The target is an MbcA/ParS/Xre antitoxin family protein from Pseudomonas.

Target sequence: MYEENLPGYTKCYTAHKQRLIGEGQILDCAELERTARVWALAELLFADTNRAARWLAKPQRQLGGKSPLQQLATLNGARQVEHLLLQGFEGFVF

Starting nanobody, numbered sequentially along the chain: QVQLVESGGGLVQPGRSLRLSCAASGYLSRYAWVAWYRQAPGKQRELVASIYGRRYTYYADSVKGRFTISRDNGKNTVYLQMNSLKPEDTAVYYCNVGSDGYWGQGTQVTVSS

Structure prediction before any mutation:
């Protein structure tokens, strides 16, 4: 989905999807895929897996005090998180 | 569909510890994100701690270093270990799952000398 505009996206997405499958906490296929997408976008934006994980776990004002990870359980919540991440990319020259 | 029952609250002196438990009637393993909230009288419910999967945790600054969240999906239970309790920790504590989550009845924690 994002590979043409975000080099390395498909590799990050695949790695996070495989990790999430191995952890076994997400059984819904659509939830798994949107979660892997958000992790890949966050890792690309922050260029550091640990920084991405900290942002994802932290409550965000733009999400009404919910964390990005909390929001991934629903389609609308995941769209909000994705929007925030894409805004971050718009602050970079790609 | 999951029902959540909190327990382990009580009246304790400052500096003491409590361990809260949250028993789920459904499959807790179906919820990647699980959290503890608290609500003091006259205040809004606030996030205290969350865990995503088995290792991605968050703690509110007021409890960081003192509280520990954990989950045991095999026992369908979430825990909150609360050490070095302070009077400002007095609240009803609730566990919650997901973004559209279900709220349990809560368990009262009162920290008073």
């Amino acid at each position: 989905m994002y590979e043409e505009n975000l080099p390395g996206y498909t590799k990050c997405y695949t790695a996070h999807k495989q990790r999430l499958i191995g952890e076994g906490q997400i059984l819904d296929c659509a939830e798994l895929e949107r979660t892997a997408r958000v992790w890949a976008l966050a890792e690309l934006l922050f260029a550091d897996t640990n920084r991405a994980a900290r942002w994802l776990a932290k409550p965000q004002r733009q999400l009404g005090g919910k964390s990005p990870l909390q929001q991934l359980a629903t389609l609308n919540g995941a769209r909000q998180v994705e929007h925030l991440l894409l805004q971050g990319f718009e602050g970079f020259v790609f | 569909q999951v029902q959540l029952v909190e327990s382990g609250g009580g009246l304790v002196q400052p500096g003491r510890s409590l361990r809260l438990s949250c028993a789920a009637s459904g499959y807790l393993s179906r919820y990647a994100w699980v959290a503890w909230y608290r609500q003091a009288p006259g205040k809004q419910r606030e996030l205290v701690a969350s865990i995503y999967g088995r290792r991605y945790t968050y703690y509110a600054d007021s409890v960081k270093g003192r509280f520990t969240i954990s989950r045991d999906n095999g026992k369908n239970t979430v825990y909150l270990q609360m050490n070095s309790l302070k009077p400002e920790d007095t609240a009803v504590y609730y566990c919650n799952v997901g973004s559209d989550g279900y709220w349990g009845q809560g368990t009262q924690v009162t920290v008073s000398s």

Every structure and binding outcome described here was computed rather than measured.

## Round 1

The variant carrying G53D, T57I and S99R was predicted to associate far less readily than the starting nanobody, which stayed the parent. G53 and T57 had grazed the target's Q25 and A57, respectively, and S99 had no steady partner. The variant could not be placed with confidence, so the cost of the two new charges could not be separated from that of the isoleucine.

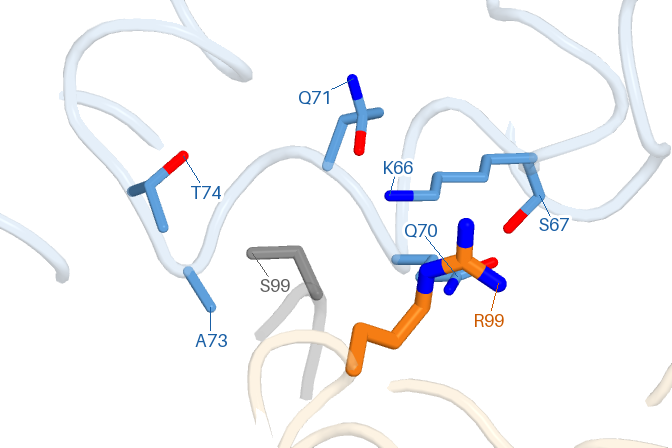
S99R near target K66, Q70 and A73, overlaid on the parent's pose, with the old side chain gray, the new one orange and target residues blue. In every panel, a dashed line is a polar contact in that particular model; only those that persist from model to model count as bonds in the text.

## Round 2

For A32G, G53I and S99G, the model expected binding to rise, and this variant became the parent. I53 in CDR2 settled against target L20 and Q25, plausibly supplying nonpolar surface that glycine lacked. G32 lightly touched target Q25, L27 and E31, and G99 brushed Q70.

Elsewhere, the binder's Y31 backbone and framework Y37 gained hydrogen bonds to target Q25 and Q70, respectively. W33 traded its hydrogen bond to target S67 for packing, and Y56 left target A53. No single mutation could be credited.

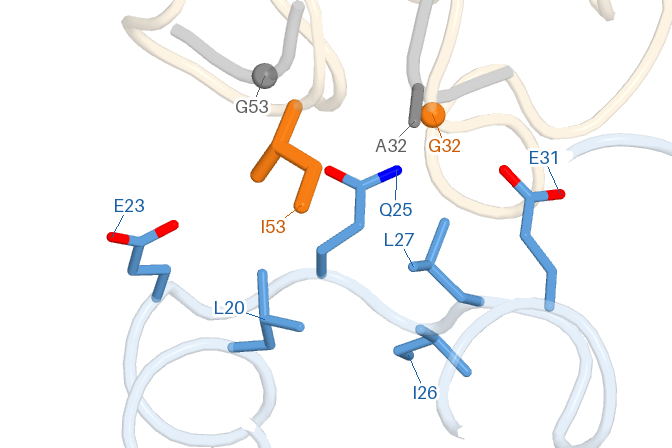
G53I and A32G beside target L20, Q25, L27 and E31.

## Round 3

What S50D, R55P and Y58F did, basically, was sharply reduce predicted binding. In the parent, R55 formed a salt bridge with target E23, Y58 lay against target A57, K58 and P59, and S50 skimmed A57. No reliable pose emerged. Proline cannot make that salt bridge and restricts the backbone, while aspartate put a charge near a nonpolar residue, so either could have hurt.

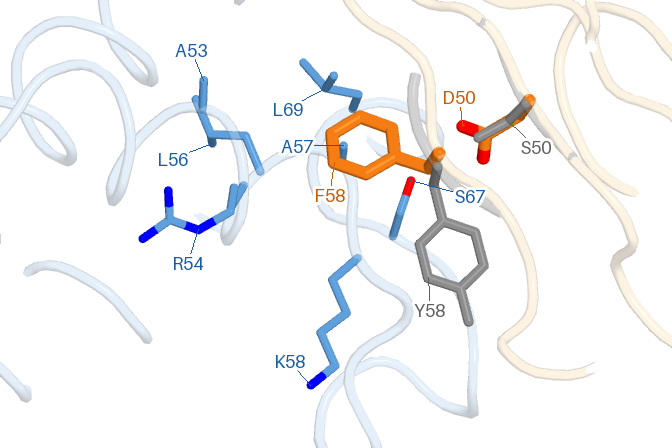
Y58F and S50D near target A57, K58 and L69, overlaid on the parent's pose.

## Round 4

With Y31W, Y56Q and Y58M, the nanobody was predicted to associate much less readily. Y56 had hydrogen-bonded to target R19 and E23 while resting against E23 and W39, a mixed site well suited to a ring with a polar tip. Y31 had bonded to target Q25 through its backbone. The variant's placement was uncertain, but removing two contacting CDR2 rings seemed a likely cause.

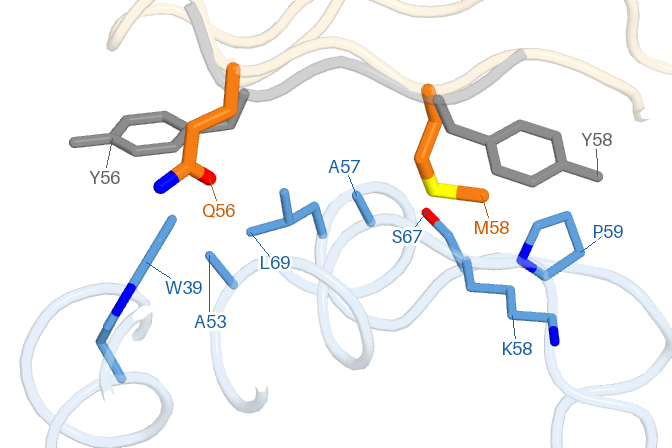
Y58M and Y56Q near target W39, A57 and P59, overlaid on the parent's pose.

## Round 5

The model expected binding to fall steeply for Y31M, W33N and R55H. W33 in CDR1 had covered target S67, L69 and Q70, a span that asparagine is too small to match. Histidine, shorter than arginine and mostly neutral, would be a poor partner for target E23. Without a trustworthy pose, both explanations remained inferences.

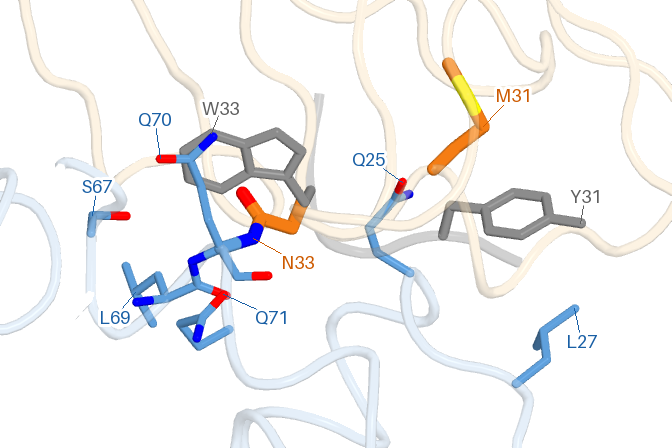
W33N and Y31M with target Q25, S67, L69 and Q70.

## Round 6

The net effect of S29F, R30I and T57Y was a large drop in predicted binding. The backbone of S29 had hydrogen-bonded to target Q25, R30 had lain loosely along target Q25 to D28, and T57 had been marginal. The model found no convincing arrangement. Two hydrophobic replacements may have disturbed how CDR1 presented its backbone, though the tyrosine could also have contributed.

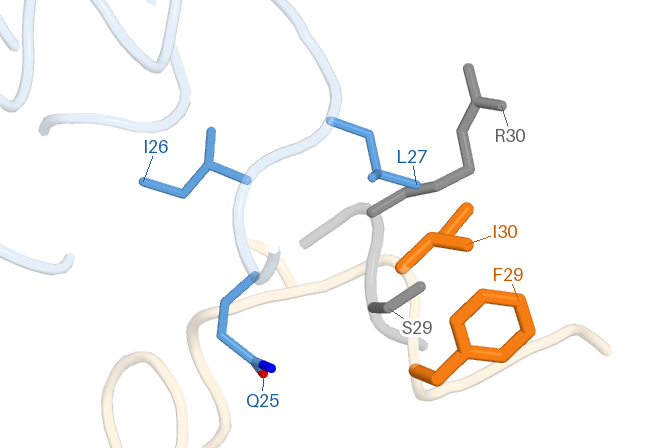
S29F and R30I beside target Q25, I26 and L27.

## Round 7

The Y52T, Y56N and G99P variant was predicted to associate far less readily than the parent. Y52 had hydrogen-bonded to target E31 and T35 and nestled against T35, W39 and L69. Threonine and asparagine can form hydrogen bonds, but lack the reach and flat surface of the tyrosines they replaced. Proline also constrained CDR3, and no dependable complex was obtained.

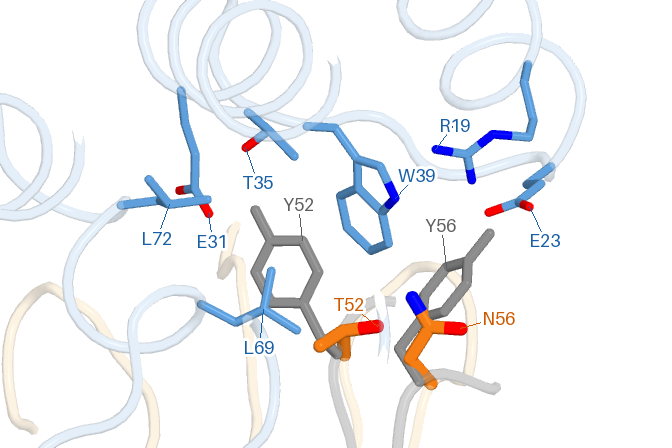
Y52T and Y56N among target R19, E23, E31 and W39, overlaid on the parent's pose.

## Round 8

For L28Q, Y52L and Y56K, the model expected a severe fall in binding. L28 had only grazed target Q25, so the tyrosines were the likelier explanation, although the variant had no credible pose. Leucine kept some greasy bulk but could not bond to target E31 or T35. Lysine might complement target E23, but would also face the positive R19.

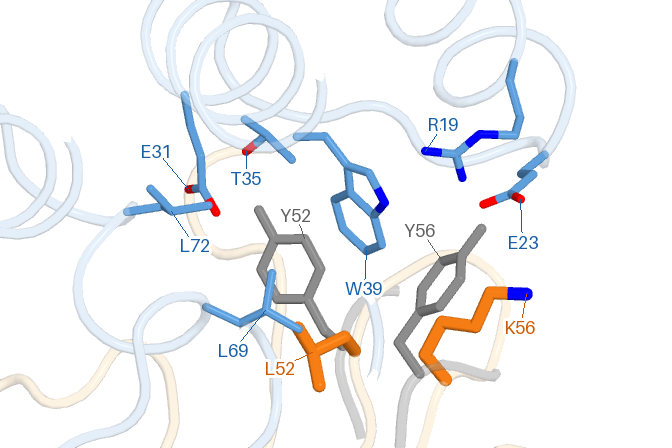
Y52L and Y56K among target R19, E23, T35 and W39, overlaid on the parent's pose.

## Round 9

What Y31M, W33L and D100Y did was greatly reduce predicted binding, with the nanobody docking differently. M31 now lay against target E23 and Q25, and L33 had left the S67, L69 and Q70 patch for W39. D100 in CDR3 had formed a salt bridge with target K66, whereas Y100 met I26 and L69. These new contacts apparently did not compensate for the original arrangement.

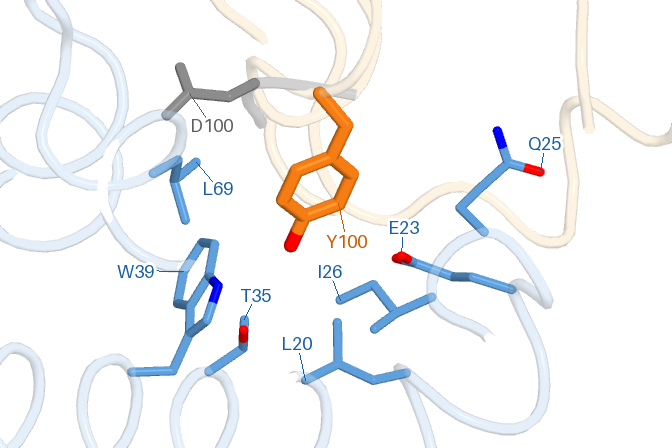
D100Y with target I26 and L69, the parent overlaid on the variant's pose.

## Round 10

A nanobody with R30Y, G32R and R55Q was predicted to associate much less readily. G32 had sat near target Q25, L27 and E31, where arginine might find a complementary charge but perhaps too little room. Glutamine at 55 also removed the charge that paired with target E23. The binding mode was unresolved, leaving the part played by Y30 unknown.

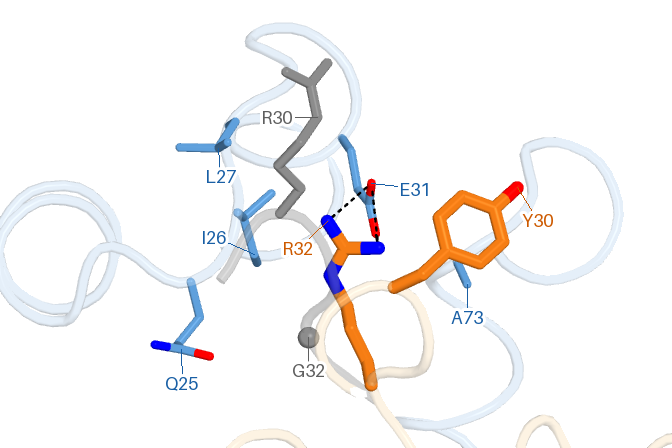
G32R and R30Y near target Q25, L27 and E31.

## Round 11

The model expected binding to fall heavily for Y31F, T57I and G99S. F31 kept the backbone bond to target Q25, I57 still grazed target A57, and S99 brushed Q70, A73 and T74. The binder's Y52 lost its hydrogen bond to target E31, W33 switched from packing to hydrogen bonding with S67, and Y56 gained packing with R19. Such modest shifts did not readily explain so large a loss.

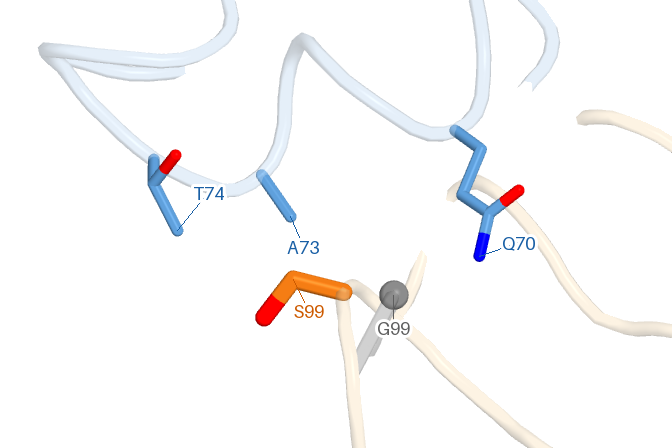
G99S beside target Q70, A73 and T74.

## Round 12

Together, R30Y, R54E and D100Y reduced predicted binding drastically. R54 had hydrogen-bonded to the backbone of target E23. Glutamate cannot normally donate such a bond, and it brought a negative charge toward an acidic residue. Tyrosine at 100 gave up the pairing with target K66. The electrostatics looked unfavorable, but there was no firm pose to confirm this.

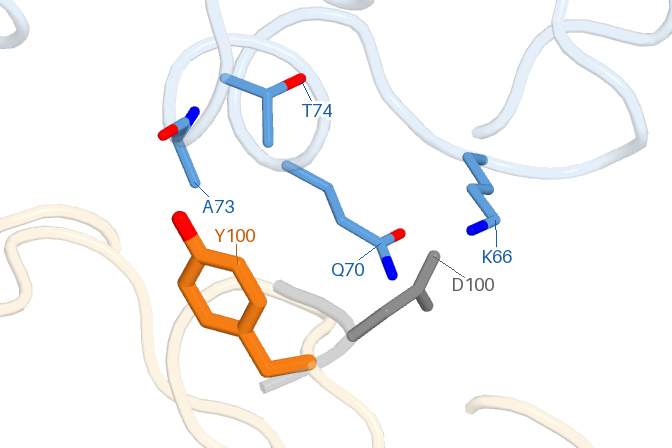
D100Y near target K66, Q70 and A73, overlaid on the parent's pose.

## Round 13

The variant with G32Y, W33Y and D100W was predicted to associate far less readily. It put a large ring where glycine had approached target L27 and E31, shrank the ring covering L69 and Q70, and removed the charge facing K66. The model could not settle on a position, so whether tyrosine alone could replace W33 stayed open.

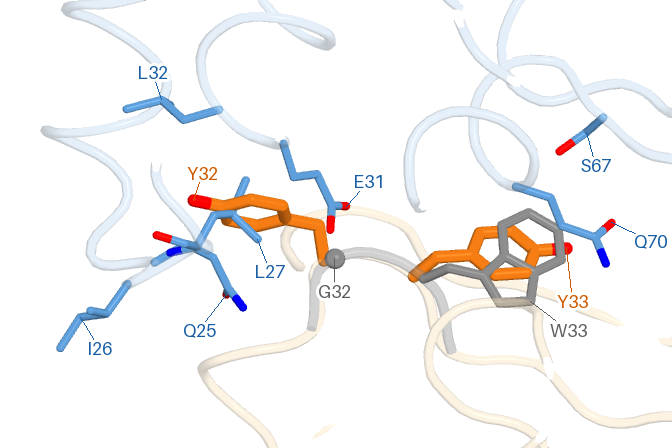
W33Y and G32Y near target L27, E31, S67 and Q70, overlaid on the parent's pose.

## Round 14

For L28H, Y58W and G99L, the model expected binding to fall, though less severely. W58 still lay against target A57, K58 and P59, suggesting room for a larger ring. H28 grazed target L27 instead of Q25, and L99 had no steady partner.

The binder lost hydrogen bonds from S29 to target Q25 and from Y52 to E31, while W33 again swapped packing for a bond to S67. New packing of I53 with target E23 and of Y56 with A53 apparently fell short of repaying this.

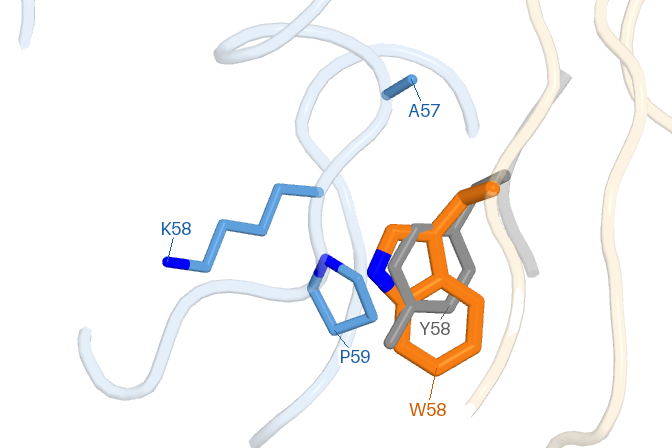
Y58W against target A57, K58 and P59.

## Round 15

What Y31M, G32S and D100I did, basically, was cut predicted binding by a wide margin. S32 gained a hydrogen bond to target E31, and R54 leaned against Q25. However, M31 and I100 had no steady contacts, forfeiting the backbone bond to Q25 and the salt bridge to K66. The S29 bond to Q25, the Y52 bond to E31 and W33's packing with S67 also disappeared, probably outweighing the gains.

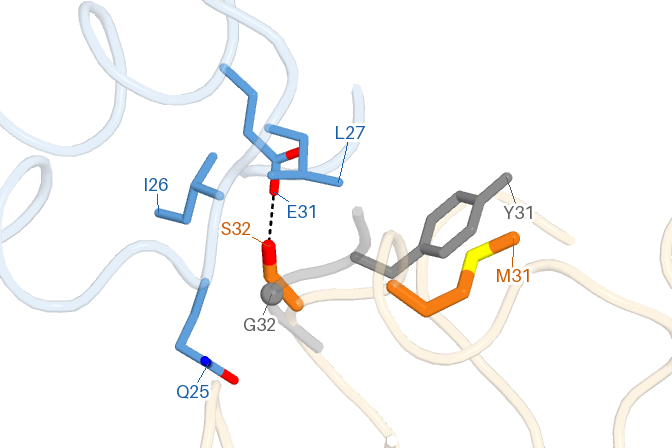
G32S and Y31M beside target Q25, L27 and E31.

## Round 16

With S29L, Y58F and D100E, the nanobody was predicted to associate much less readily. Two mutations were conservative: phenylalanine kept the ring that had faced target P59, and glutamate kept the charge that had paired with K66. Leucine enlarged a residue whose backbone had bonded to target Q25. No pose was reliable, and the old contacts did not identify the cause.

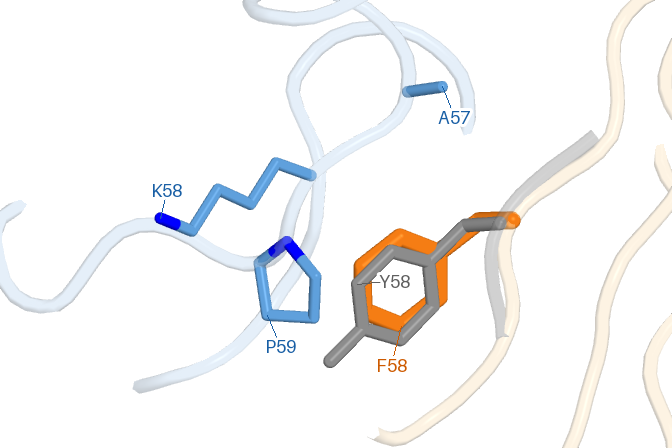
Y58F near target A57, K58 and P59, overlaid on the parent's pose.

## Round 17

For R30G, V34A and R54K, the model expected binding to rise, and the variant became the parent. Where R30 had made only glancing contacts, G30 formed a backbone-to-backbone hydrogen bond with target D28, and the G32 backbone gained one to E31. Glycine's flexibility may have let CDR1 fit more closely, though no mutation was tested alone.

A34, like the valine before it, had no steady contact. K54 gave up arginine's bond to the backbone of target E23 and merely brushed Q25, while I53 lost its packing with L20.

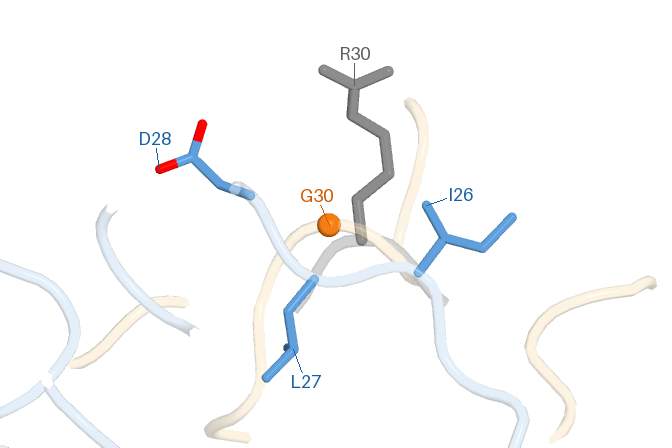
R30G beside target I26, L27 and D28.

## The final design

The best design came from round 17 and carried R30G, A32G, V34A, G53I, R54K and S99G. It was predicted to bind far better than the starting nanobody, with a moderately confident interface.

Final sequence: QVQLVESGGGLVQPGRSLRLSCAASGYLSGYGWAAWYRQAPGKQRELVASIYIKRYTYYADSVKGRFTISRDNGKNTVYLQMNSLKPEDTAVYYCNVGGDGYWGQGTQVTVSS

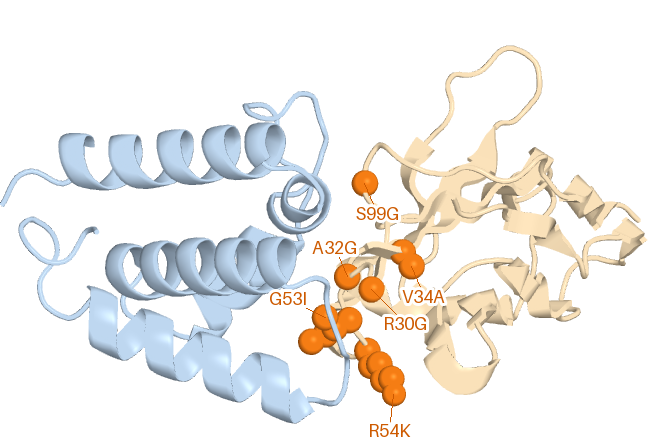
The final complex, with the target pale blue, the binder pale orange and side chains that differ from the start shown as orange spheres.

## What the target wants

The predictions favored a CDR1 that used its backbone: binder positions 29 to 32 hydrogen-bonded to target Q25, D28 and E31, with glycine at 30 and 32. Target Q25 also met the binder's nonpolar I53 and bonded to framework N73.

Aromatic side chains carried much of the rest. W33 covered target S67, L69 and Q70, while Y58 lay against target A57, K58 and P59. Positions 52 and 56 seemed to need both ring and hydroxyl, with Y52 bonding to target E31 and T35 and touching L69, and Y56 bonding to R19 and E23 beside W39. Framework Y37 bonded to target Q70. The model also favored a positive R55 opposite target E23 and a negative D100 opposite K66.

The predictions argued against shrinking those aromatics, removing either salt bridge, putting bulk at 29 or 32, or placing acids at 53 or 54 near target E23. Because every round combined mutations, these preferences were inferred from groups of changes.